The target is a hemerythrin-like domain-containing protein.

Target sequence: MDGIVLLKDDHKTVEKLFKQFEKAGDTAHTEKRKIADQVIQELTTHTWIEEKVFYPAAREAAPDTKDHVLESIEEHHVVLWMLSELKNLDPADERFDAKMTVLIENVRHHVEEEEKEWFPEVRKAMGRNRLTELGEQMEEAKKKAPHDPLAVPSADE

Starting binder sequence: MSREARFLLKAIRHYERRASRAERELEASTDPEDRRRLIRKAERFYTLISLLEGLFDAAMAAQ

The two are predicted to dock like this:
């Protein structure tokens, strides 16, 4: 699988979970906990493979996009912090829905910028064979992804 | 100030820088389609800043 296609598929999975959360009733706390846990797992794995595999390769292949990578790492820090906060927050807590809303908006902006502005430039710079190699490397890296959002490197910065 | 509040303030400042850059690009742009894209981009950053400010205010009130 092409590495950009793999990342876009991850984005679709997360967006589906966001829509499920937005459709859940205000007091559906068990359902909300389940959805939030899936979002935490998906985004922790996703940011891990980006930081370990995709971003270093993209920065090397398309050095003119270096500032995007640096900004994305700062935005990963925000996402990972929010995932950590949500991991231990009771869905009945009055702040839970507000924190999920901020997370959802943050990720949607981040995803849109990647897919519309950055991925096209990376695809031009790398070509099909390199992207296929990265896809395979990211599939392997998923097997080693941490479960704790704070174990992703940018969580400490 | 709590750890949560300090983190939220740092995040707000990051997105303020992103919004300011989008506005500077808008000031330099003459293409109508590019201008519409930049307006939407800045509006999305302002929405996110407003949401983060809500969380920040709540964190400060809890102290």
């Amino acid at each position: 699988m092409d590495g950009i296609v793999l990342l876009k598929d991850d984005h679709k999975t997360v967006e589906k979970l966001f829509k499920q959360f937005e459709k859940a009733g205000d007091t559906a706390h068990t359902e909300k906990r389940k959805i939030a846990d899936q979002v935490i797992q998906e985004l922790t794995t996703h940011t891990w493979i980006e930081e370990k595999v995709f971003y270093p390769a993209a920065r090397e292949a398309a050095p003119d996009t270096k500032d995007h990578v640096l900004e994305s790492i700062e935005e990963h820090h925000v996402v990972l912090w929010m995932l950590s906060e949500l991991k231990n927050l009771d869905p009945a807590d009055e702040r839970f829905d507000a924190k999920m809303t901020v997370l959802i908006e943050n990720v949607r902006h981040h995803v849109e910028e990647e897919e519309k502005e950055w991925f096209p430039e990376v695809r031009k710079a790398m070509g099909r064979n390199r992207l296929t190699e990265l896809g395979e490397q990211m599939e392997e890296a998923k097997k080693k992804a941490p479960h704790d959002p704070l174990a992703v490197p940018s969580a400490d910065e | 100030m709590s750890r949560e509040a300090r983190f939220l303030l740092k995040a707000i400042r990051h997105y303020e820088r992103r919004a300011s850059r989008a506005e500077r690009e808008l000031e330099a742009s003459t293409d109508p389609e590019d201008r519409r894209r930049l307006i939407r981009k800045a509006e999305r950053f302002y929405t996110l800043i407003s949401l983060l400010e809500g969380l920040f205010d709540a964190a400060m009130a809890a102290q």

All structures and binding effects described here are computational predictions, not experimental measurements.

The F7H variant outperforms the starting design in silico. Phe7, in the binder's first helix, lies against the target's His77, Val78 and Trp81. Histidine gives up the Val78 contact but stays on Trp81 and forms a hydrogen bond to His77, which suggests that this partly polar site suits a ring that can also hydrogen-bond. F7H becomes the template, the best design so far, on which new variants are built and against which they are judged.

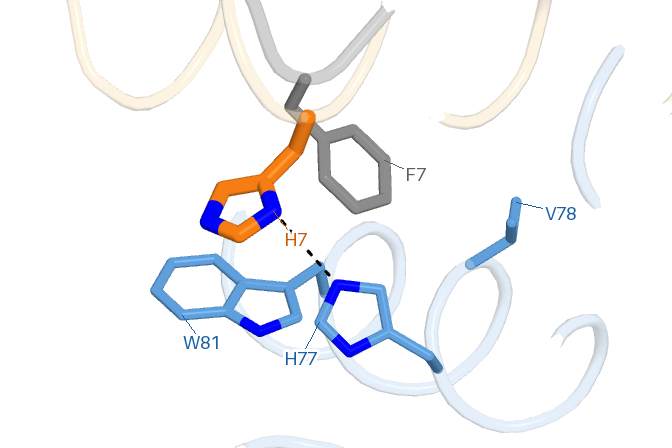
F7H beside target His77, Val78 and Trp81, with the old side chain in gray, the new one in orange and target residues in blue. These views use one predicted model apiece and draw its polar contacts as dashes; a bond that most other predictions lack is treated as absent in the text.

T30S/R40H/L52Y is predicted to improve binding. In the binder's second helix, Leu52 touches only target Val102, whereas tyrosine also reaches Val78, Met82 and Asn106, and hydrogen-bonds to the asparagine. His40 adds a hydrogen bond to target Glu112 where arginine had no lasting partner, and loop position 30 stays off the interface. Tyrosine's fuller fit is a plausible cause, though the mutations are not tested separately. All three join the template.

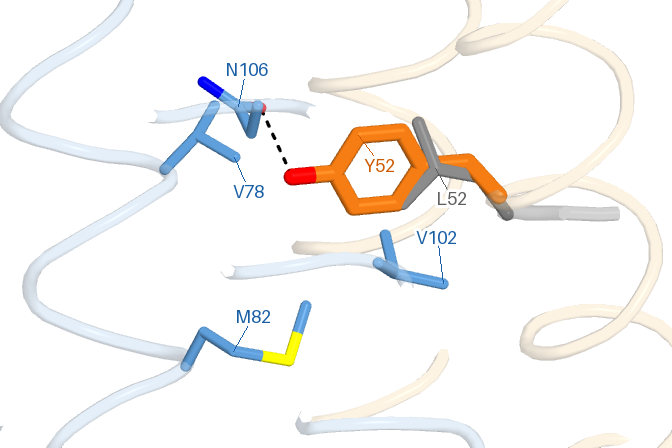
L52Y with target Val78, Met82, Val102 and Asn106.

R3L/R17K/R18Y underperforms in silico and is dropped. Leu3 keeps the contact with target Trp81, and Lys17 keeps the salt bridge to Glu74. The main difference is at binder position 18, where arginine pairs with target Glu71, Glu75 and Glu113, but tyrosine merely rests against Glu71. Removing a positive charge from this acidic cluster probably contributes to the decline.

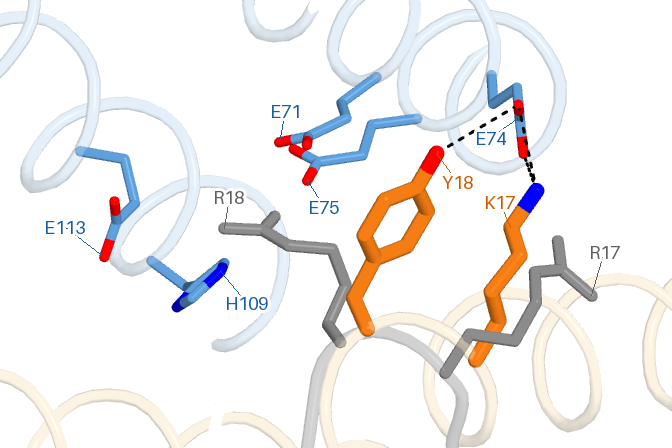
R18Y and R17K with target Glu71, Glu74, Glu75, His109 and Glu113.

Predicted binding is strongly impaired by E4Q/R21K/R44M. Gln4 removes an unfavorable like-charge pairing with target Glu85, but also the salt bridges to Arg95 and Lys99. Met44 still touches target His109 but cannot replace arginine's bridges to Glu105 and Glu112, while Lys21 preserves the one to Glu71. Charge pairs thus disappear from both binder helices, and either loss could matter.

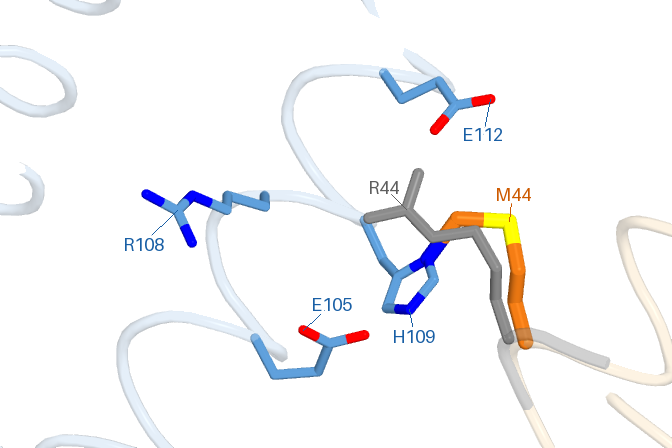
R44M with target Glu105, Arg108, His109 and Glu112.

E4R/L51F/L55Y falls far short of the template in silico. Reversing the charge at binder position 4 gains a bridge to target Glu85, but forfeits those to Arg95 and Lys99 and puts like charges together at Lys99. Phe51 shifts from target Glu105 toward Ala98 and Lys99. Tyr55 hydrogen-bonds to Lys99 but leaves Met82, Ala98 and Val102, the nonpolar patch that leucine covers, perhaps because the ring fits there poorly.

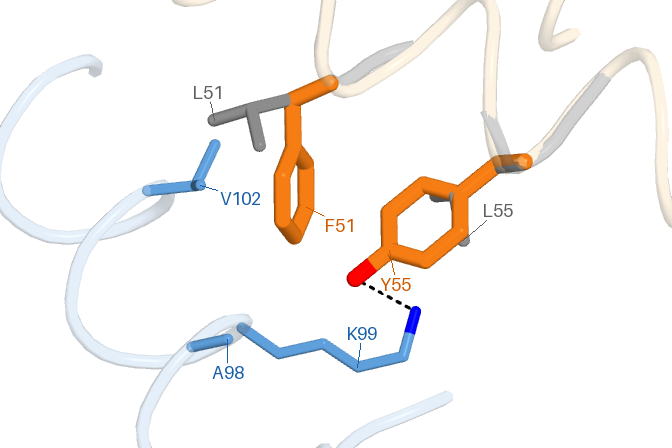
L55Y and L51F with target Ala98, Lys99 and Val102, with the old binder laid onto the new pose.

With R18Q/R44A/Y52E, predicted binding is severely impaired, and the binder has no reliable modelled position. The mutations remove two arginines that pair with target glutamates and replace the ring lying on target Val78, Met82 and Val102 with a carboxylate. Each change could be costly on a surface that is acidic in one place and nonpolar in another.

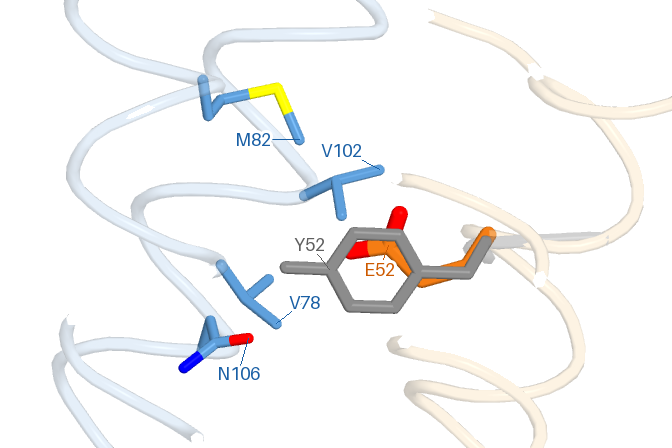
Y52E with target Val78, Met82, Val102 and Asn106, with the variant laid onto the template's pose.

A11Q/R17K/L48F underperforms by a wide margin in silico, and its placement is too uncertain to read new contacts. In the template, Ala11 sits against target Val78, and Leu48 against Glu105, Asn106 and His109. Larger side chains may crowd these sites. Lys17 seems a less likely cause, since it retains the charge that pairs with target Glu74.

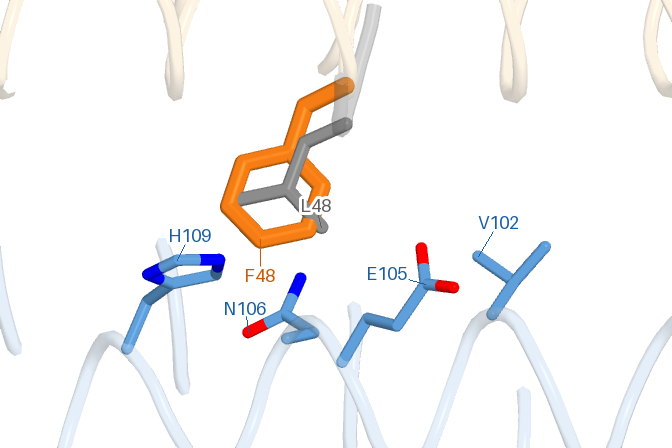
L48F with target Val102, Glu105, Asn106 and His109.

Y15R/R21Y/L51V is expected to impair binding greatly, and no dependable complex emerges. The variant removes Tyr15, which lies along target Glu75, Asn106 and His109 and hydrogen-bonds to Asn106. It also removes Arg21's charge beside target Glu71 and shortens the side chain facing Val102 and Glu105. An acidic neighbor may not be enough to make arginine a good substitute for a well-seated ring.

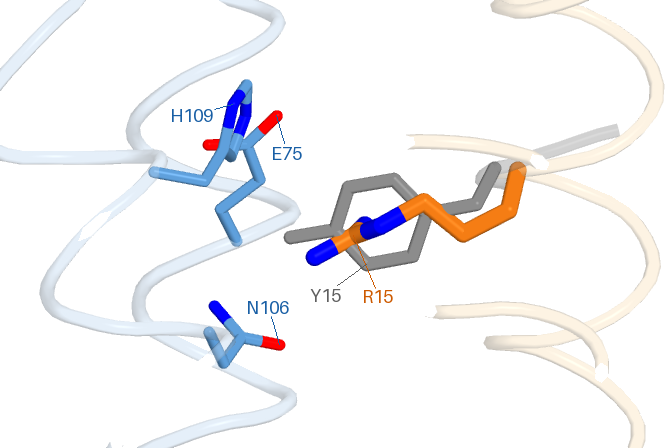
Y15R with target Glu75, Asn106 and His109, with the variant laid onto the template's pose.

In silico, K41R/L51V/Y52V heavily underperforms. Arg41 keeps lysine's bridges to target Glu113 and Glu117 and adds contact with His109, while Val51 trades Glu105 for Ala98. Val52 touches only Val102, losing tyrosine's reach to Val78 and Met82 and its hydrogen bond to Asn106. The smaller side chains probably underfill the interface, and contacts gained elsewhere do not compensate.

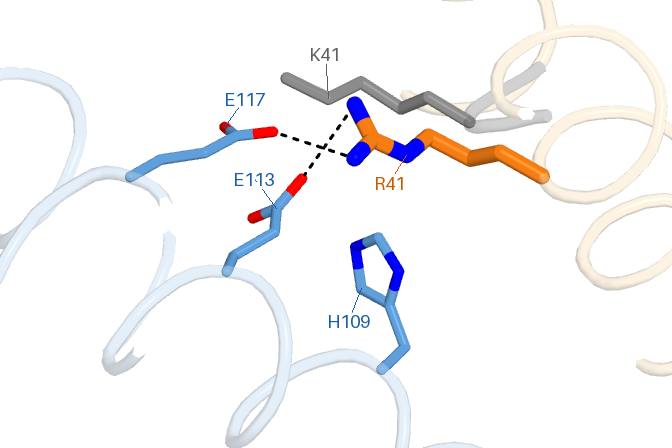
K41R with target His109, Glu113 and Glu117.

Y52K alone is predicted to impair binding severely, leaving the binder without a well-defined position on the target. This isolates the importance of position 52. Although the target has many glutamates, this site consists of Val78, Met82, Val102 and Asn106, where a flexible, charged lysine would presumably find neither a close fit nor a countercharge.

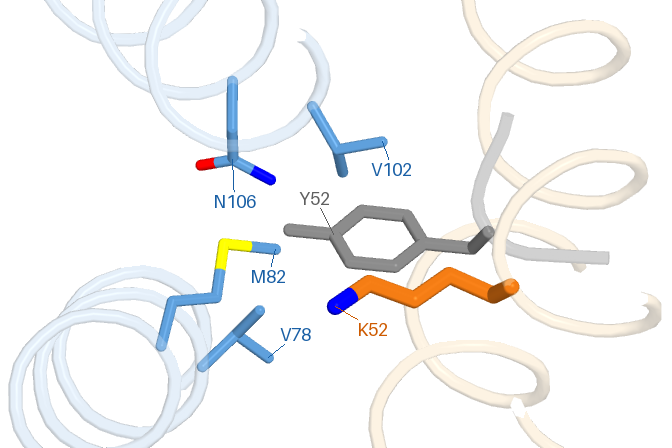
Y52K with target Val78, Met82, Val102 and Asn106.

R37A/L51F/L55Y substantially underperforms the template in silico. Ala37 loses the salt bridge to target Glu117, Phe51 retains only Val102, and Tyr55 again withdraws from the nonpolar patch to touch only Lys99. Binder Glu4 also loses its bridge to Lys99. Both variants with this aromatic pair fare badly, which hints at excess bulk, although each carries another mutation as well.

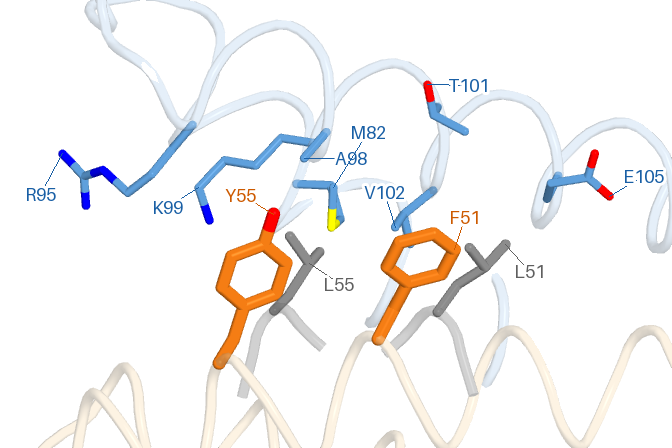
L55Y and L51F with target Met82, Arg95, Ala98, Lys99, Thr101, Val102 and Glu105.

H14L leaves predicted binding essentially unchanged, so the template keeps histidine. His14 hydrogen-bonds to target Glu74 and Glu75 and touches Glu71, whereas leucine simply lies against Glu74 and Glu75. These hydrogen bonds appear to add little net benefit, perhaps because water can satisfy the same groups.

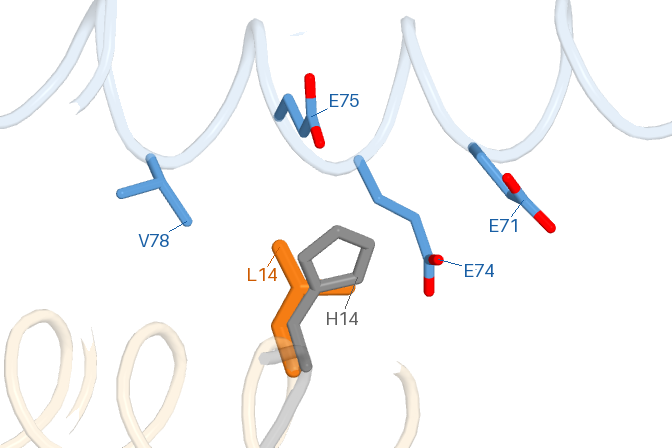
H14L with target Glu71, Glu74, Glu75 and Val78.

A11D is predicted to impair binding sharply. Aspartate still touches target Val78, but it places a negative charge against a hydrocarbon side chain, which is likely to be costly. Nearby, binder His7 loses its hydrogen bond to target His77, and Lys10 loses contact with the same residue. Position 11 seems to call for something small and nonpolar.

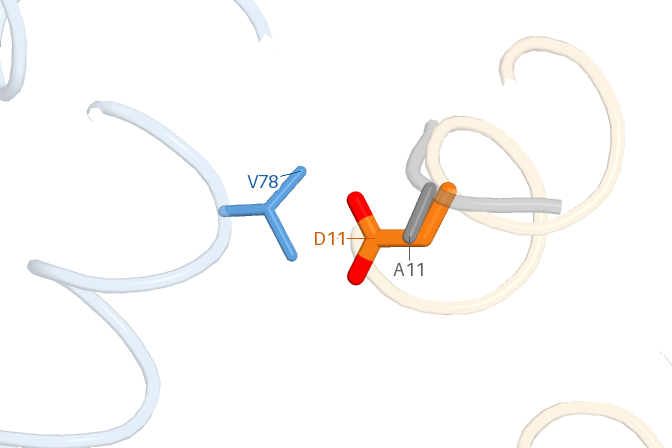
A11D with target Val78.

K10I/E43K/L55I outperforms the template in silico. Ile10 only grazes target His77 and gives up lysine's hydrogen bond to the Glu157 backbone. Ile55 stays on Met82, Ala98 and Val102 but leaves Lys99. Elsewhere, binder Arg44 gains contact with target Arg108, and Leu51 with Thr101. Position 43 has no persistent partner before or after, though lysine there might help through long-range attraction to the acidic target. The contacts do not clearly explain the gain. All three mutations are carried forward.

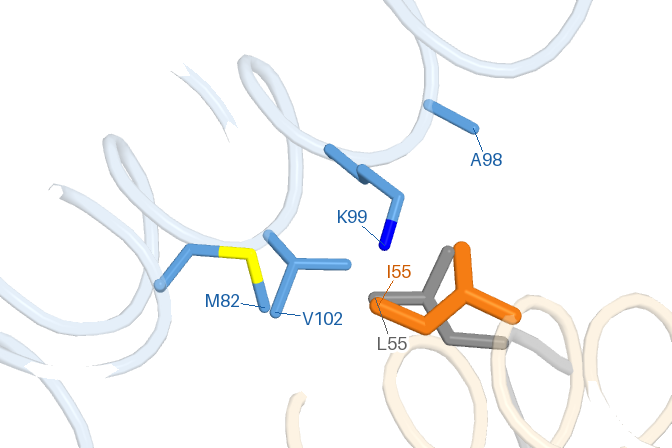
L55I with target Met82, Ala98, Lys99 and Val102.

R3E/H7F/Y52L greatly underperforms this updated template in silico. Glu3 loses arginine's contact with target Trp81 and its bridge to Glu157. The other two mutations restore starting residues: Phe7 cannot make histidine's hydrogen bonds to target His77 and Glu157, and Leu52 again reaches only Val102. The result is consistent with the earlier gains at these positions, though the charge reversal may share responsibility.

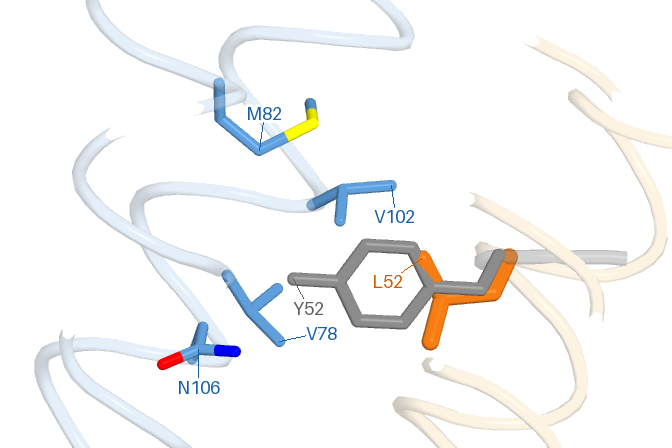
Y52L with target Val78, Met82, Val102 and Asn106.

For R6K/H14N/L48F, the prediction is much poorer binding, with no trustworthy arrangement of the two proteins. Lys6 conserves the charge that pairs with target Glu157, and position 14, facing Glu75, has already tolerated leucine. Suspicion therefore falls on Phe48, shared with another strongly impaired variant, which may be too bulky beside target Asn106 and His109. It is never tested alone, however.

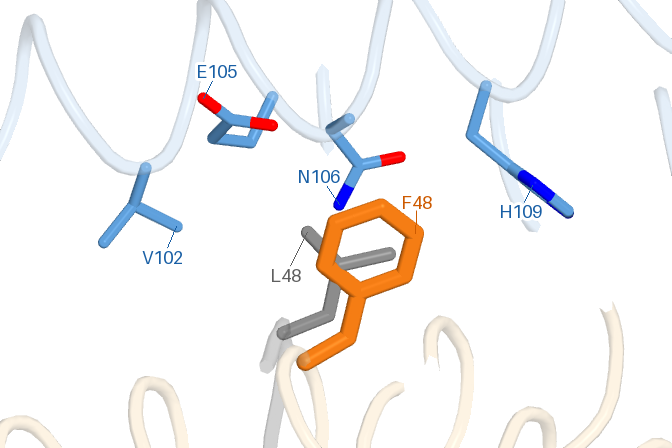
L48F with target Val102, Glu105, Asn106 and His109.

Y15Q/F45H/T47V is also predicted to impair binding greatly, and the binder cannot be placed with any certainty. In the template, Tyr15 and Phe45 both touch target His109, and Thr47 touches Glu105. Glutamine can hydrogen-bond but lacks tyrosine's broad ring. Both replacements of Tyr15 occur in variants that fare badly, suggesting that the ring matters, without separating it from the accompanying changes.

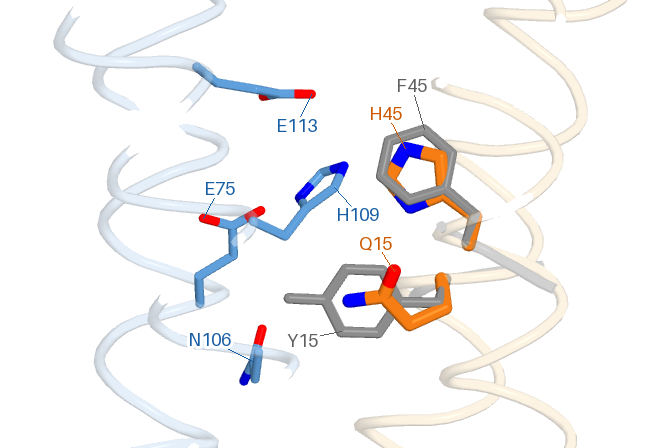
Y15Q and F45H with target Glu75, Asn106, His109 and Glu113.

R18K underperforms markedly in silico and is not kept. Lysine still bridges to target Glu71, Glu75 and Glu113, but no longer lies snugly against Glu71, and binder Arg44 and Leu51 lose their contacts with target Arg108 and Thr101. These modest changes do not fully explain so large a drop. Arginine's flat guanidinium group may engage several carboxylates better than lysine's amine, so conserving charge is not necessarily enough.

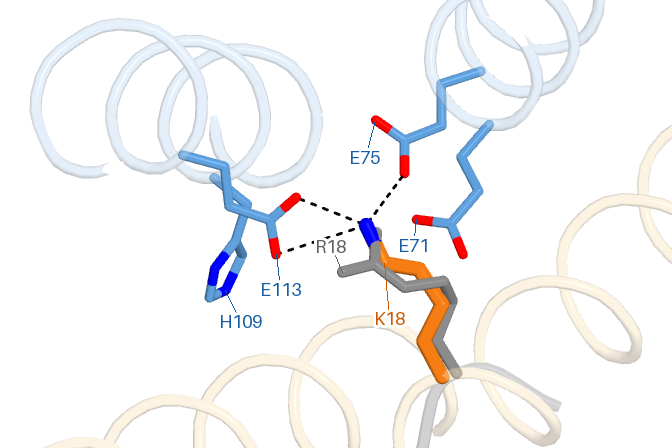
R18K with target Glu71, Glu75, His109 and Glu113.

The best design overall carries F7H/K10I/T30S/R40H/E43K/L52Y/L55I. It far outperforms the starting design in silico, and its interface is predicted with confidence.

Final binder sequence: MSREARHLLIAIRHYERRASRAERELEASSDPEDRRRLIHKAKRFYTLISLYEGIFDAAMAAQ

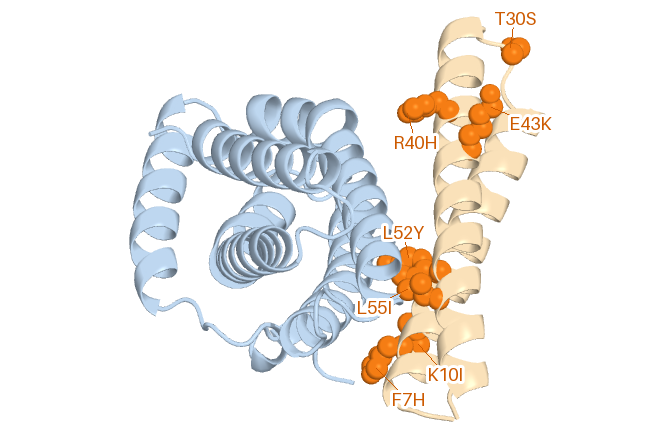
The final complex, with the target in pale blue, the binder in pale orange and side chains that differ from the start as orange spheres.

The predictions favor a closely fitted, uncharged core on the target's Val78, Met82, Ala98, Val102 and Asn106. In the binder, this means a small nonpolar residue at 11, tyrosine at 52 and, on evidence from combined mutations, tyrosine at 15 and leucine-sized aliphatic side chains at 48, 51 and 55. Histidine at 7 suits the site beside target His77 and Trp81, while position 14 accepts either histidine or leucine.

Around that core, the predictions favor matched charges. Binder position 18 prefers arginine specifically, facing target Glu71, Glu75 and Glu113. Binder Arg21, Arg37, Lys41 and Arg44 also pair with target glutamates, and Glu4 meets target Arg95 and Lys99, although their individual contributions are unresolved. The changes most clearly disfavored are aspartate at 11 and lysine at 18 or 52. Aromatic rings at 48, 51 or 55, a smaller residue at 52, and loss of Tyr15 or of the surrounding charge pairs also accompany poorer predicted binding.